# Nanobody design review: a PqqD family protein

The target is a PqqD family protein from an Anaerolineales bacterium.

Target sequence: MTSQLIPAPPAGVISRRLDNETILVSPDAGKIRVLNEVGSHIWQLINGQNNVAAIEAALTAHYNVAPEQVRQDVRAFLDDLTRRGLLEWQTVNTA

Starting nanobody, numbered sequentially: QVQLVESGGGPVEAGGSLRLSCAASGRTFSTYNIAWFRQAPGKEREFLSVLGPGGRYTSIADSVKGRFTMSRDPAKITVYLQMNGLKPEDTAVYYCAALFGPPYGPSESPYYYDDWGQGTQVTVSS

Here is the predicted structure of the unmutated complex.
């Protein structure tokens, strides 16, 4: 049995994509944050179906950036989202 | 959240140099992309430079290229803006800010920055 940690948006976070940007609204106080193109791309992949490795692979395929750099930056961003209450983590077991 | 504090501003004569510091408190400063902006009286905030963790990513505005240099001291959790050849038009409040997200895309808009310092005044006399 293999467990995976899957990032997913929390129930109270509202997002809207506008062109290449994403607007995130927190449930508390309604704080508004804007993600640039790269942050929006990552956010689009945060759908409860992609583990961290899949997100890293998608960005590596899309941007001309070294895989190790992508790995570090994606993980730092996901940690930042978690600390801000904009991300939750789900454990999914595979047969 | 990161708390940012700028220092090192002040009066300087044209042609002179200043070194601004941006210090972070609390959590891991080393994981953020840190940028410098400035705002002259009556103008919008102008992007100057951004520097990623460990210096792995950097960008600098054409208006200050060759005169301003950004660096990072990992041992002290401090980012610097070295400003040389200062001109009266460099007079502004200088801000550091932390980018929300990875730096590979557009990073020059102030709307992409979630955490800001209070600013430090630079005044260049002729």

All structures and outcomes here are computed predictions, and none has been confirmed by experiment.

## CDR3 and CDR1 at the target's hydrophobic patch

The first candidate is P102->S in CDR3, where the proline rests against V38, I42 and F77 on the target's helices. With this change, the parent sequence is predicted to be by far the better binder. The variant has no reliable docked position. Serine probably costs both the nonpolar contact and the rigidity that proline gives the loop.

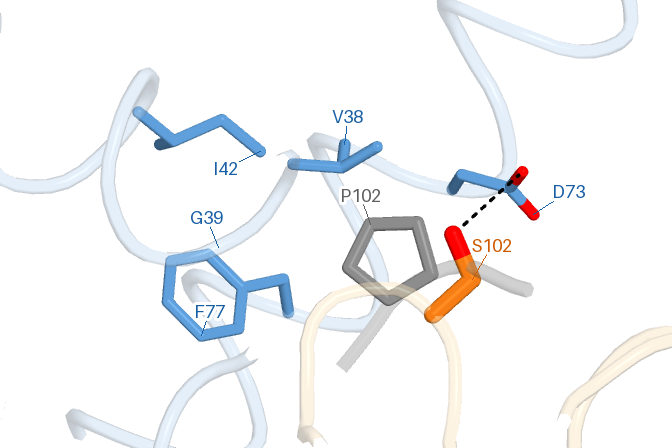
P102->S beside target V38, I42 and F77, with the old side chain in gray, the new one in orange and target residues in blue. In every panel, a dashed line is a polar contact in that particular model; a bond that most other predictions lack is treated as absent in the text.

T31->D changes a CDR1 threonine that only grazes target A76. For this variant, predicted binding deteriorates sharply, and the binding mode becomes uncertain. So light a contact does not explain the loss, though repulsion from target D80, a helical turn from A76, may contribute.

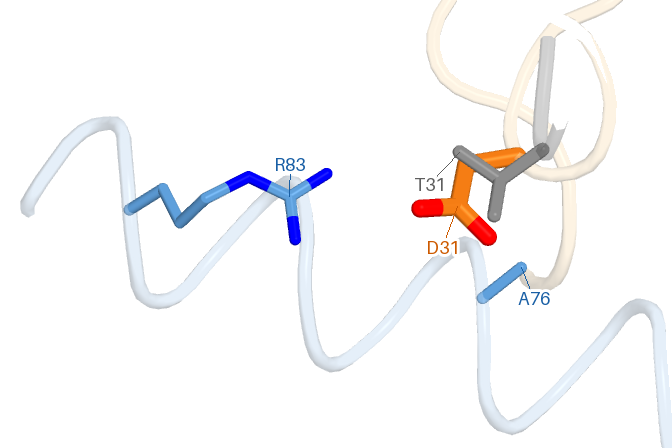
T31->D laid onto the parent's pose, with target A76 and R83.

F100->V shrinks a CDR3 side chain that lies against target R33, L35, F77, L81 and R84. Assuming the binder acquires it, the complex is expected to be much less stable. No convincing arrangement emerges. Valine is hydrophobic but probably too short to span this pocket between strand and helix.

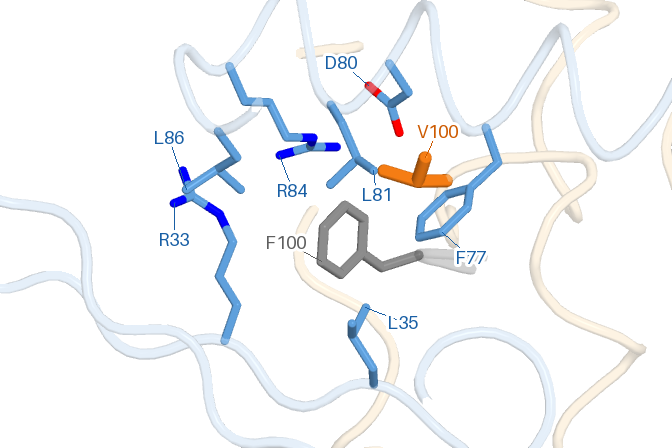
F100->V laid onto the parent's pose, among target R33, L35, F77, L81 and R84.

F100->A cuts the same ring back to a methyl group. If it goes ahead, the parent is predicted to remain much the stronger binder. Docking is again uncertain, which suggests that the pocket needs to be filled.

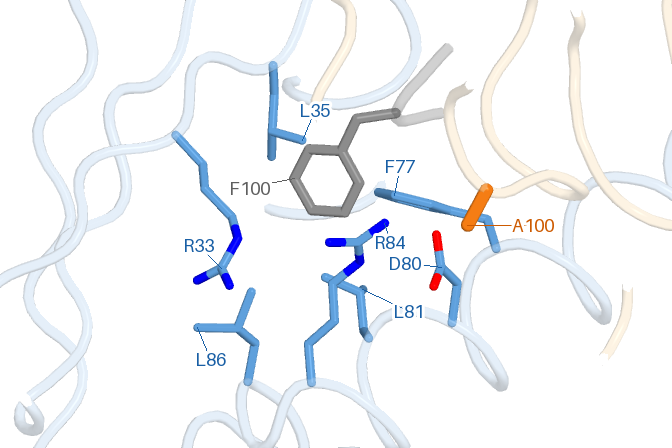
F100->A laid onto the parent's pose, among target L35, F77, L81 and L86.

G101->R adds a long, charged side chain where the binder's glycine just brushes target F77. Modelled binding falls steeply, and the variant cannot be placed with confidence. There may be little room between F100 and P102, or the loop may need a backbone shape that glycine adopts most easily.

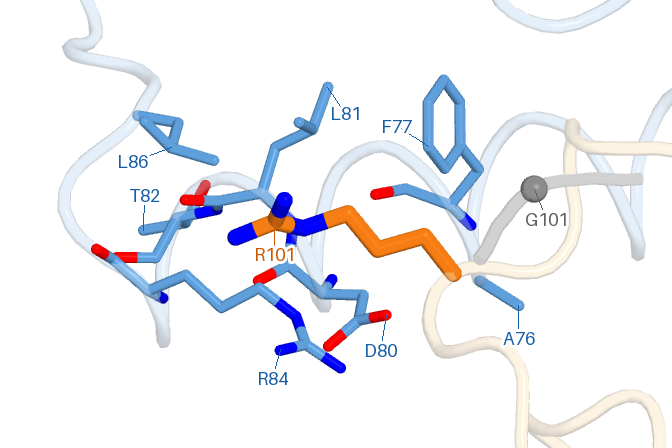
G101->R laid onto the parent's pose, near target A76, F77, D80 and R84.

F100->W enlarges the ring that sits between the target's L35 strand and L81 helix. The resulting complex is predicted to be less stable. Tryptophan keeps the old contacts and reaches target L86, but binder Y104 loses its hydrogen bond to the backbone of target Q69. The extra bulk seems to fit at the price of shifting the loop.

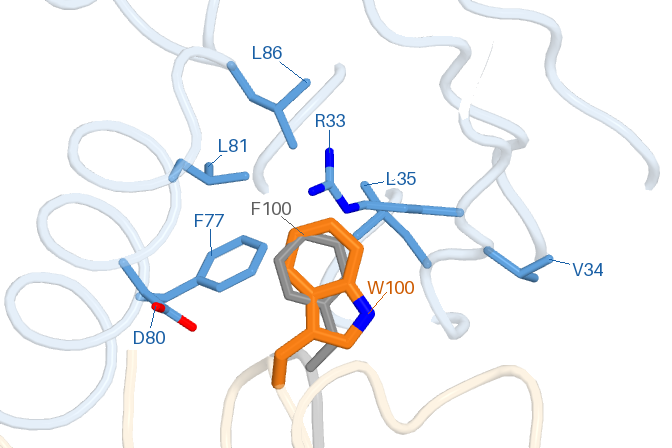
F100->W among target R33, L35, F77, L81 and L86.

G101->M puts a flexible, uncharged side chain on the glycine near target F77. The parent is expected to outperform this candidate by a wide margin, and no dependable pose is found. With arginine and methionine faring alike, space or backbone geometry is a likelier cause than charge.

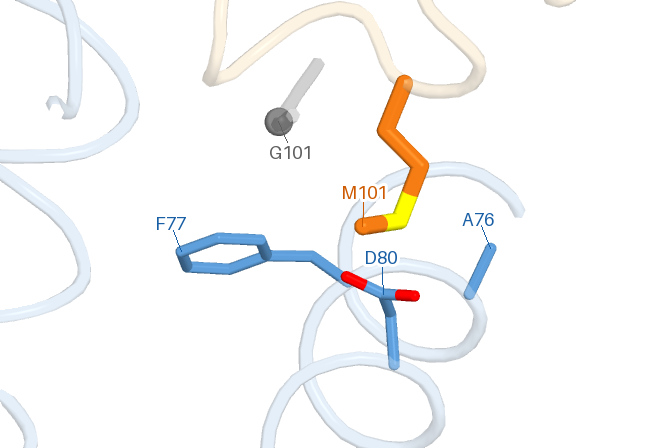
G101->M near target A76, F77 and D80.

P102->D brings an acid to the proline's place against target V38, I42 and F77. For this variant, predicted binding weakens greatly, with no trustworthy docking. Like serine, aspartate gives up the ring, and burying its charge on a nonpolar surface would probably add a further penalty.

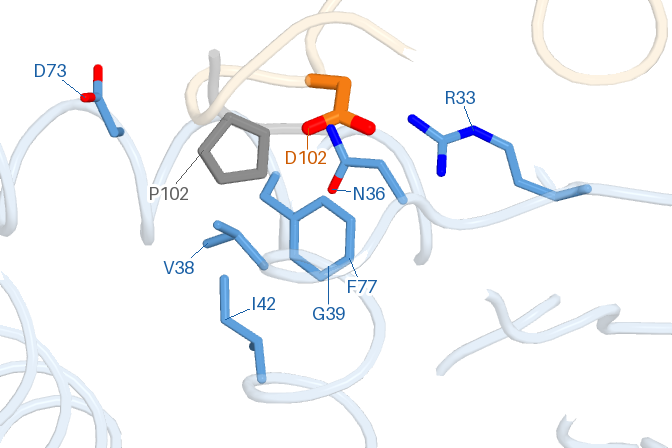
P102->D beside target V38, G39, I42 and F77.

F100->Y + Y112->R alters both the pocket ring and a CDR3 tyrosine that hydrogen-bonds to target E21 and lies along V34, L35 and N36. With both, the complex is computed to be far less stable, and its geometry is unresolved. A buried hydroxyl or the loss of the flat ring at 112 could be responsible; this candidate cannot separate them.

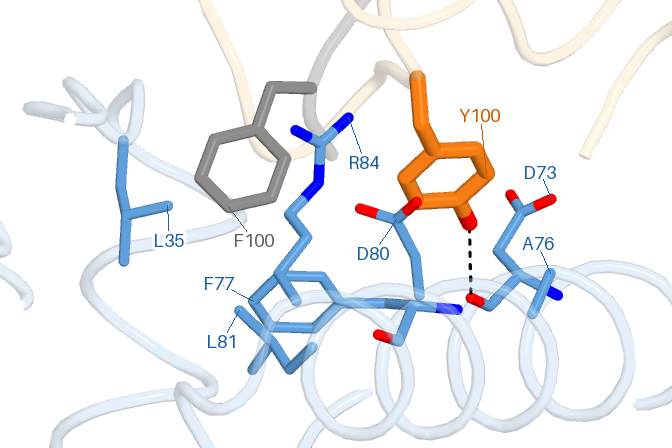
F100->Y, from the candidate also carrying Y112->R, among target L35, F77, L81 and R84.

## The rim at target E21, N36 and D80

P106->N + Y111->R changes a CDR3 proline whose backbone hydrogen-bonds to target N36 and a tyrosine that skims target V34. If both go ahead, the parent is predicted to be outperformed, so this candidate becomes the parent sequence. Binder N106 keeps the backbone bond, R111 forms a salt bridge with target E21 and leans on V34, and F100 now reaches target L24. Charge pairing or a more relaxed loop could each help, but neither change can be credited alone.

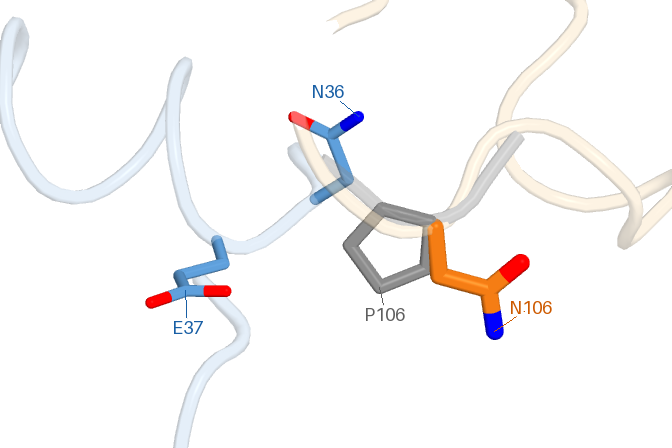
P106->N, from the candidate also carrying Y111->R, beside target N36 and E37.

N33->W + G105->S replaces a CDR1 asparagine with no persistent target contact and a CDR3 glycine that passes lightly over target N36, E37 and V38. Predicted binding deteriorates. Binder W33 and S105 hydrogen-bond to target D73 and E37 respectively, and Y104 reaches target Y63. However, the hydrogen bonds from binder R56 to target Q72 and from N106 to target N36 disappear, as does the contact of F100 with target L24. Together the changes appear to disturb more than they add.

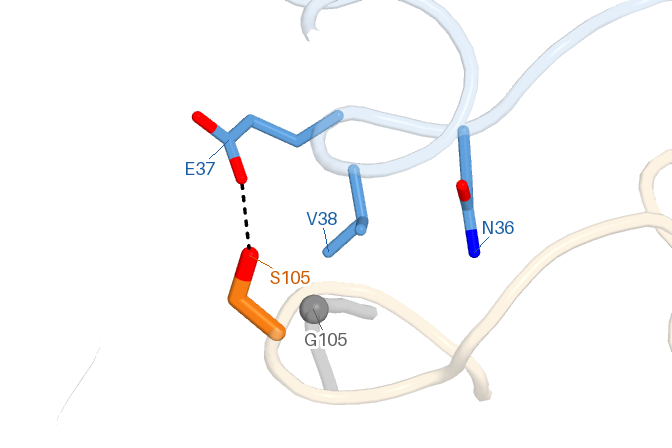
G105->S, from the candidate also carrying N33->W, beside target N36, E37 and V38.

Y32->R replaces a CDR1 tyrosine that touches and hydrogen-bonds to target D80. Assuming the binder acquires it, the complex is predicted to be more stable, and the change is carried forward. The contacts do not explain why: arginine makes no steady bond to D80 and sits near the like charge of target R84.

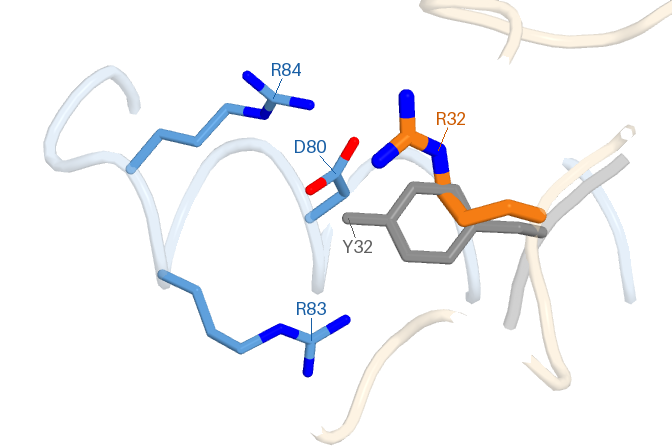
Y32->R near target D80, R83 and R84.

## The CDR3 loop from target Y63 to the L81 pocket

G105->F places a large ring on the glycine near target N36, E37 and V38. The parent is expected to stay the better binder. The ring meets target Y63, and the backbones of binder F105 and P102 bond to target N36, but N106 loses its backbone bonds to target N36 and E37. Both candidates that replace G105 break the bond between N106 and N36, so glycine probably lets this turn sit properly.

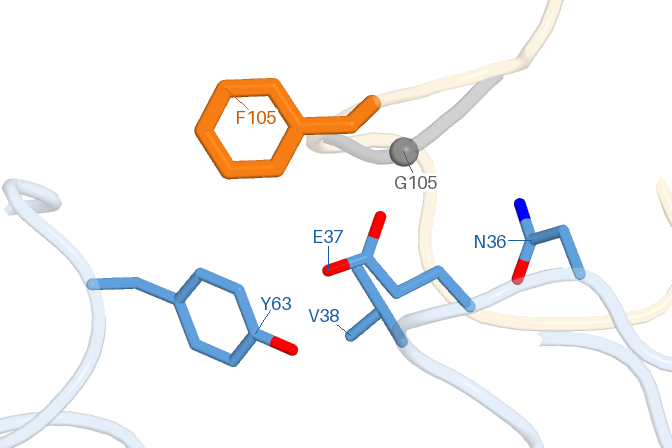
G105->F beside target N36, E37, V38 and Y63.

Y104->F removes the hydroxyl from a CDR3 tyrosine that lies against target V38, V65 and D73 and hydrogen-bonds to D73. For this variant, predicted binding improves, making it the new parent. The hydrogen bond goes, but the ring keeps its neighbors and adds target Y63. Binder P102 gains target G39 and F100 trades target F77 for L86, while N106 loses its bond to target E37. A wholly nonpolar ring likely settles better into this mostly hydrophobic site.

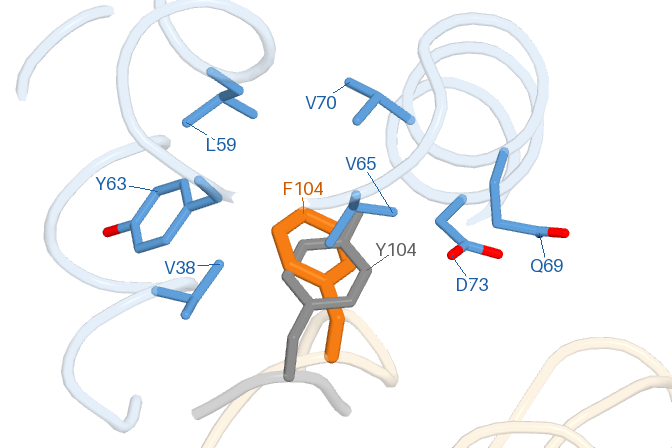
Y104->F among target V38, Y63, V65 and D73.

F100->Y, this time alone, adds a hydroxyl to the ring now enclosed by target L24, R33, L35, L81, R84 and L86. The modelled complex is much less stable. Tyrosine loses L24 and L86, while binder T31 and R56 come away from target A76 and Q69. The leucine-lined pocket probably offers the hydroxyl no partner, which could also account for the earlier result with F100->Y + Y112->R.

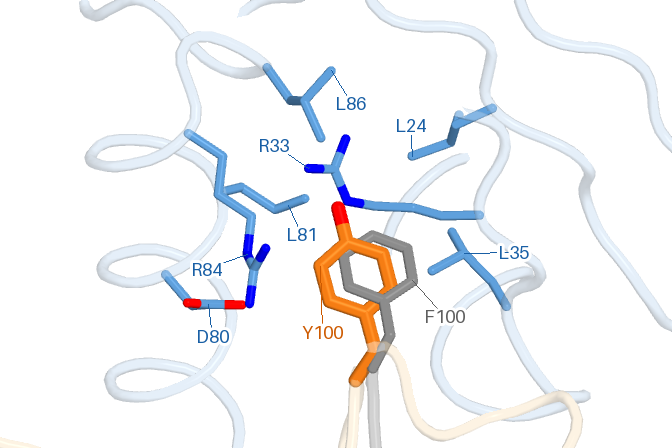
F100->Y among target L24, L35, L81 and L86.

## Charged residues around the interface

R111->L removes the binder's salt bridge to target E21. If it goes ahead, the parent is predicted to be roughly matched as a binder, and arginine stays. Leucine makes only a glancing contact with target V34. The bridge therefore seems dispensable, and the earlier gain may owe more to P106->N or to removing Y111.

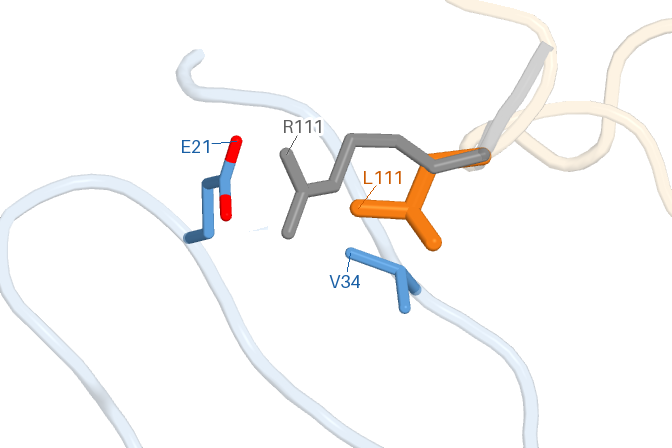
R111->L near target E21 and V34.

P103->V + D114->M changes two CDR3 residues. The proline rests on target D73, while the aspartate lies against target R33, forms salt bridges with R33 and R84, and bonds through the backbone to target K31. Predicted binding declines. V103 makes a backbone bond to D73, but M114 retains only the packing against R33. Binder R32 now pairs with target D80 and F100 gains target F77 and D80, while T28, T31 and R56 lose packing along that helix. The missing salt bridges are a plausible cause, though a looser loop may share the blame.

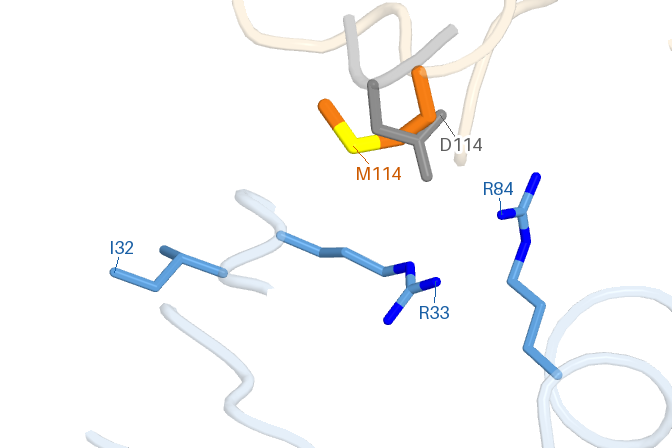
D114->M, from the candidate also carrying P103->V, near target R33 and R84.

R27->S + R32->L removes CDR1 arginines that sit near like charges: R27 lies against target R83, and R32 is close to target R84. With both changes, the complex is expected to be less stable. S27 has no lasting contact and L32 hardly reaches R83. Binder F100 regains target F77 and D114 draws closer to target K31 and R84, but T31 loses target A76 and Y57 loses its hydrogen bond to target D73. One or both arginines may help position the binder enough to outweigh any repulsion.

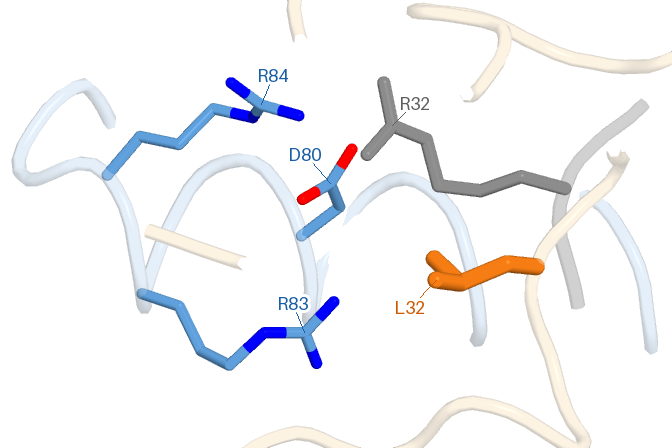
R32->L, from the candidate also carrying R27->S, near target D80, R83 and R84.

## What the target wants from a binder

The best design carries Y32->R + Y104->F + P106->N + Y111->R. It is predicted to bind far better than the starting nanobody, with a confidently modelled interface.

Final sequence: QVQLVESGGGPVEAGGSLRLSCAASGRTFSTRNIAWFRQAPGKEREFLSVLGPGGRYTSIADSVKGRFTMSRDPAKITVYLQMNGLKPEDTAVYYCAALFGPPFGNSESPRYYDDWGQGTQVTVSS

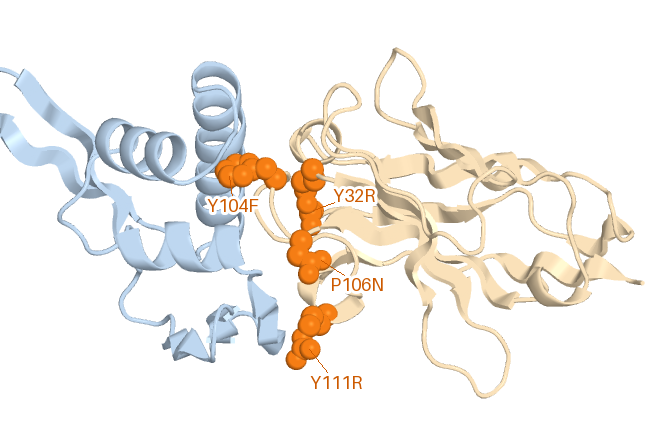
The final complex, with the target in pale blue, the binder in pale orange and side chains that differ from the start as orange spheres.

The predictions favor a hydrophobic CDR3 core. Binder position 100 needs phenylalanine in the pocket of target L24, L35, L81 and L86, where the smaller, larger and more polar alternatives all fare worse. Position 102 favors proline over polar residues against target V38, I42 and F77, and position 104 prefers phenylalanine to tyrosine beside target Y63 and V65. Glycines 101 and 105 are best left without side chains.

Around that core, the models support keeping binder N106 with its backbone bond to target N36, Y112 along the target's V34 strand, and D114 facing target R33 and R84, although each was changed only as part of a pair. Binder D115, R56 and Y57 also make polar contacts but are untested. Position 111 accepts arginine or leucine, and position 32 favors arginine over tyrosine.

The predictions argue against an acid at binder position 31, against stripping both CDR1 arginines just because they face positive charges, and against adding contacts at the expense of the way CDR3 already sits.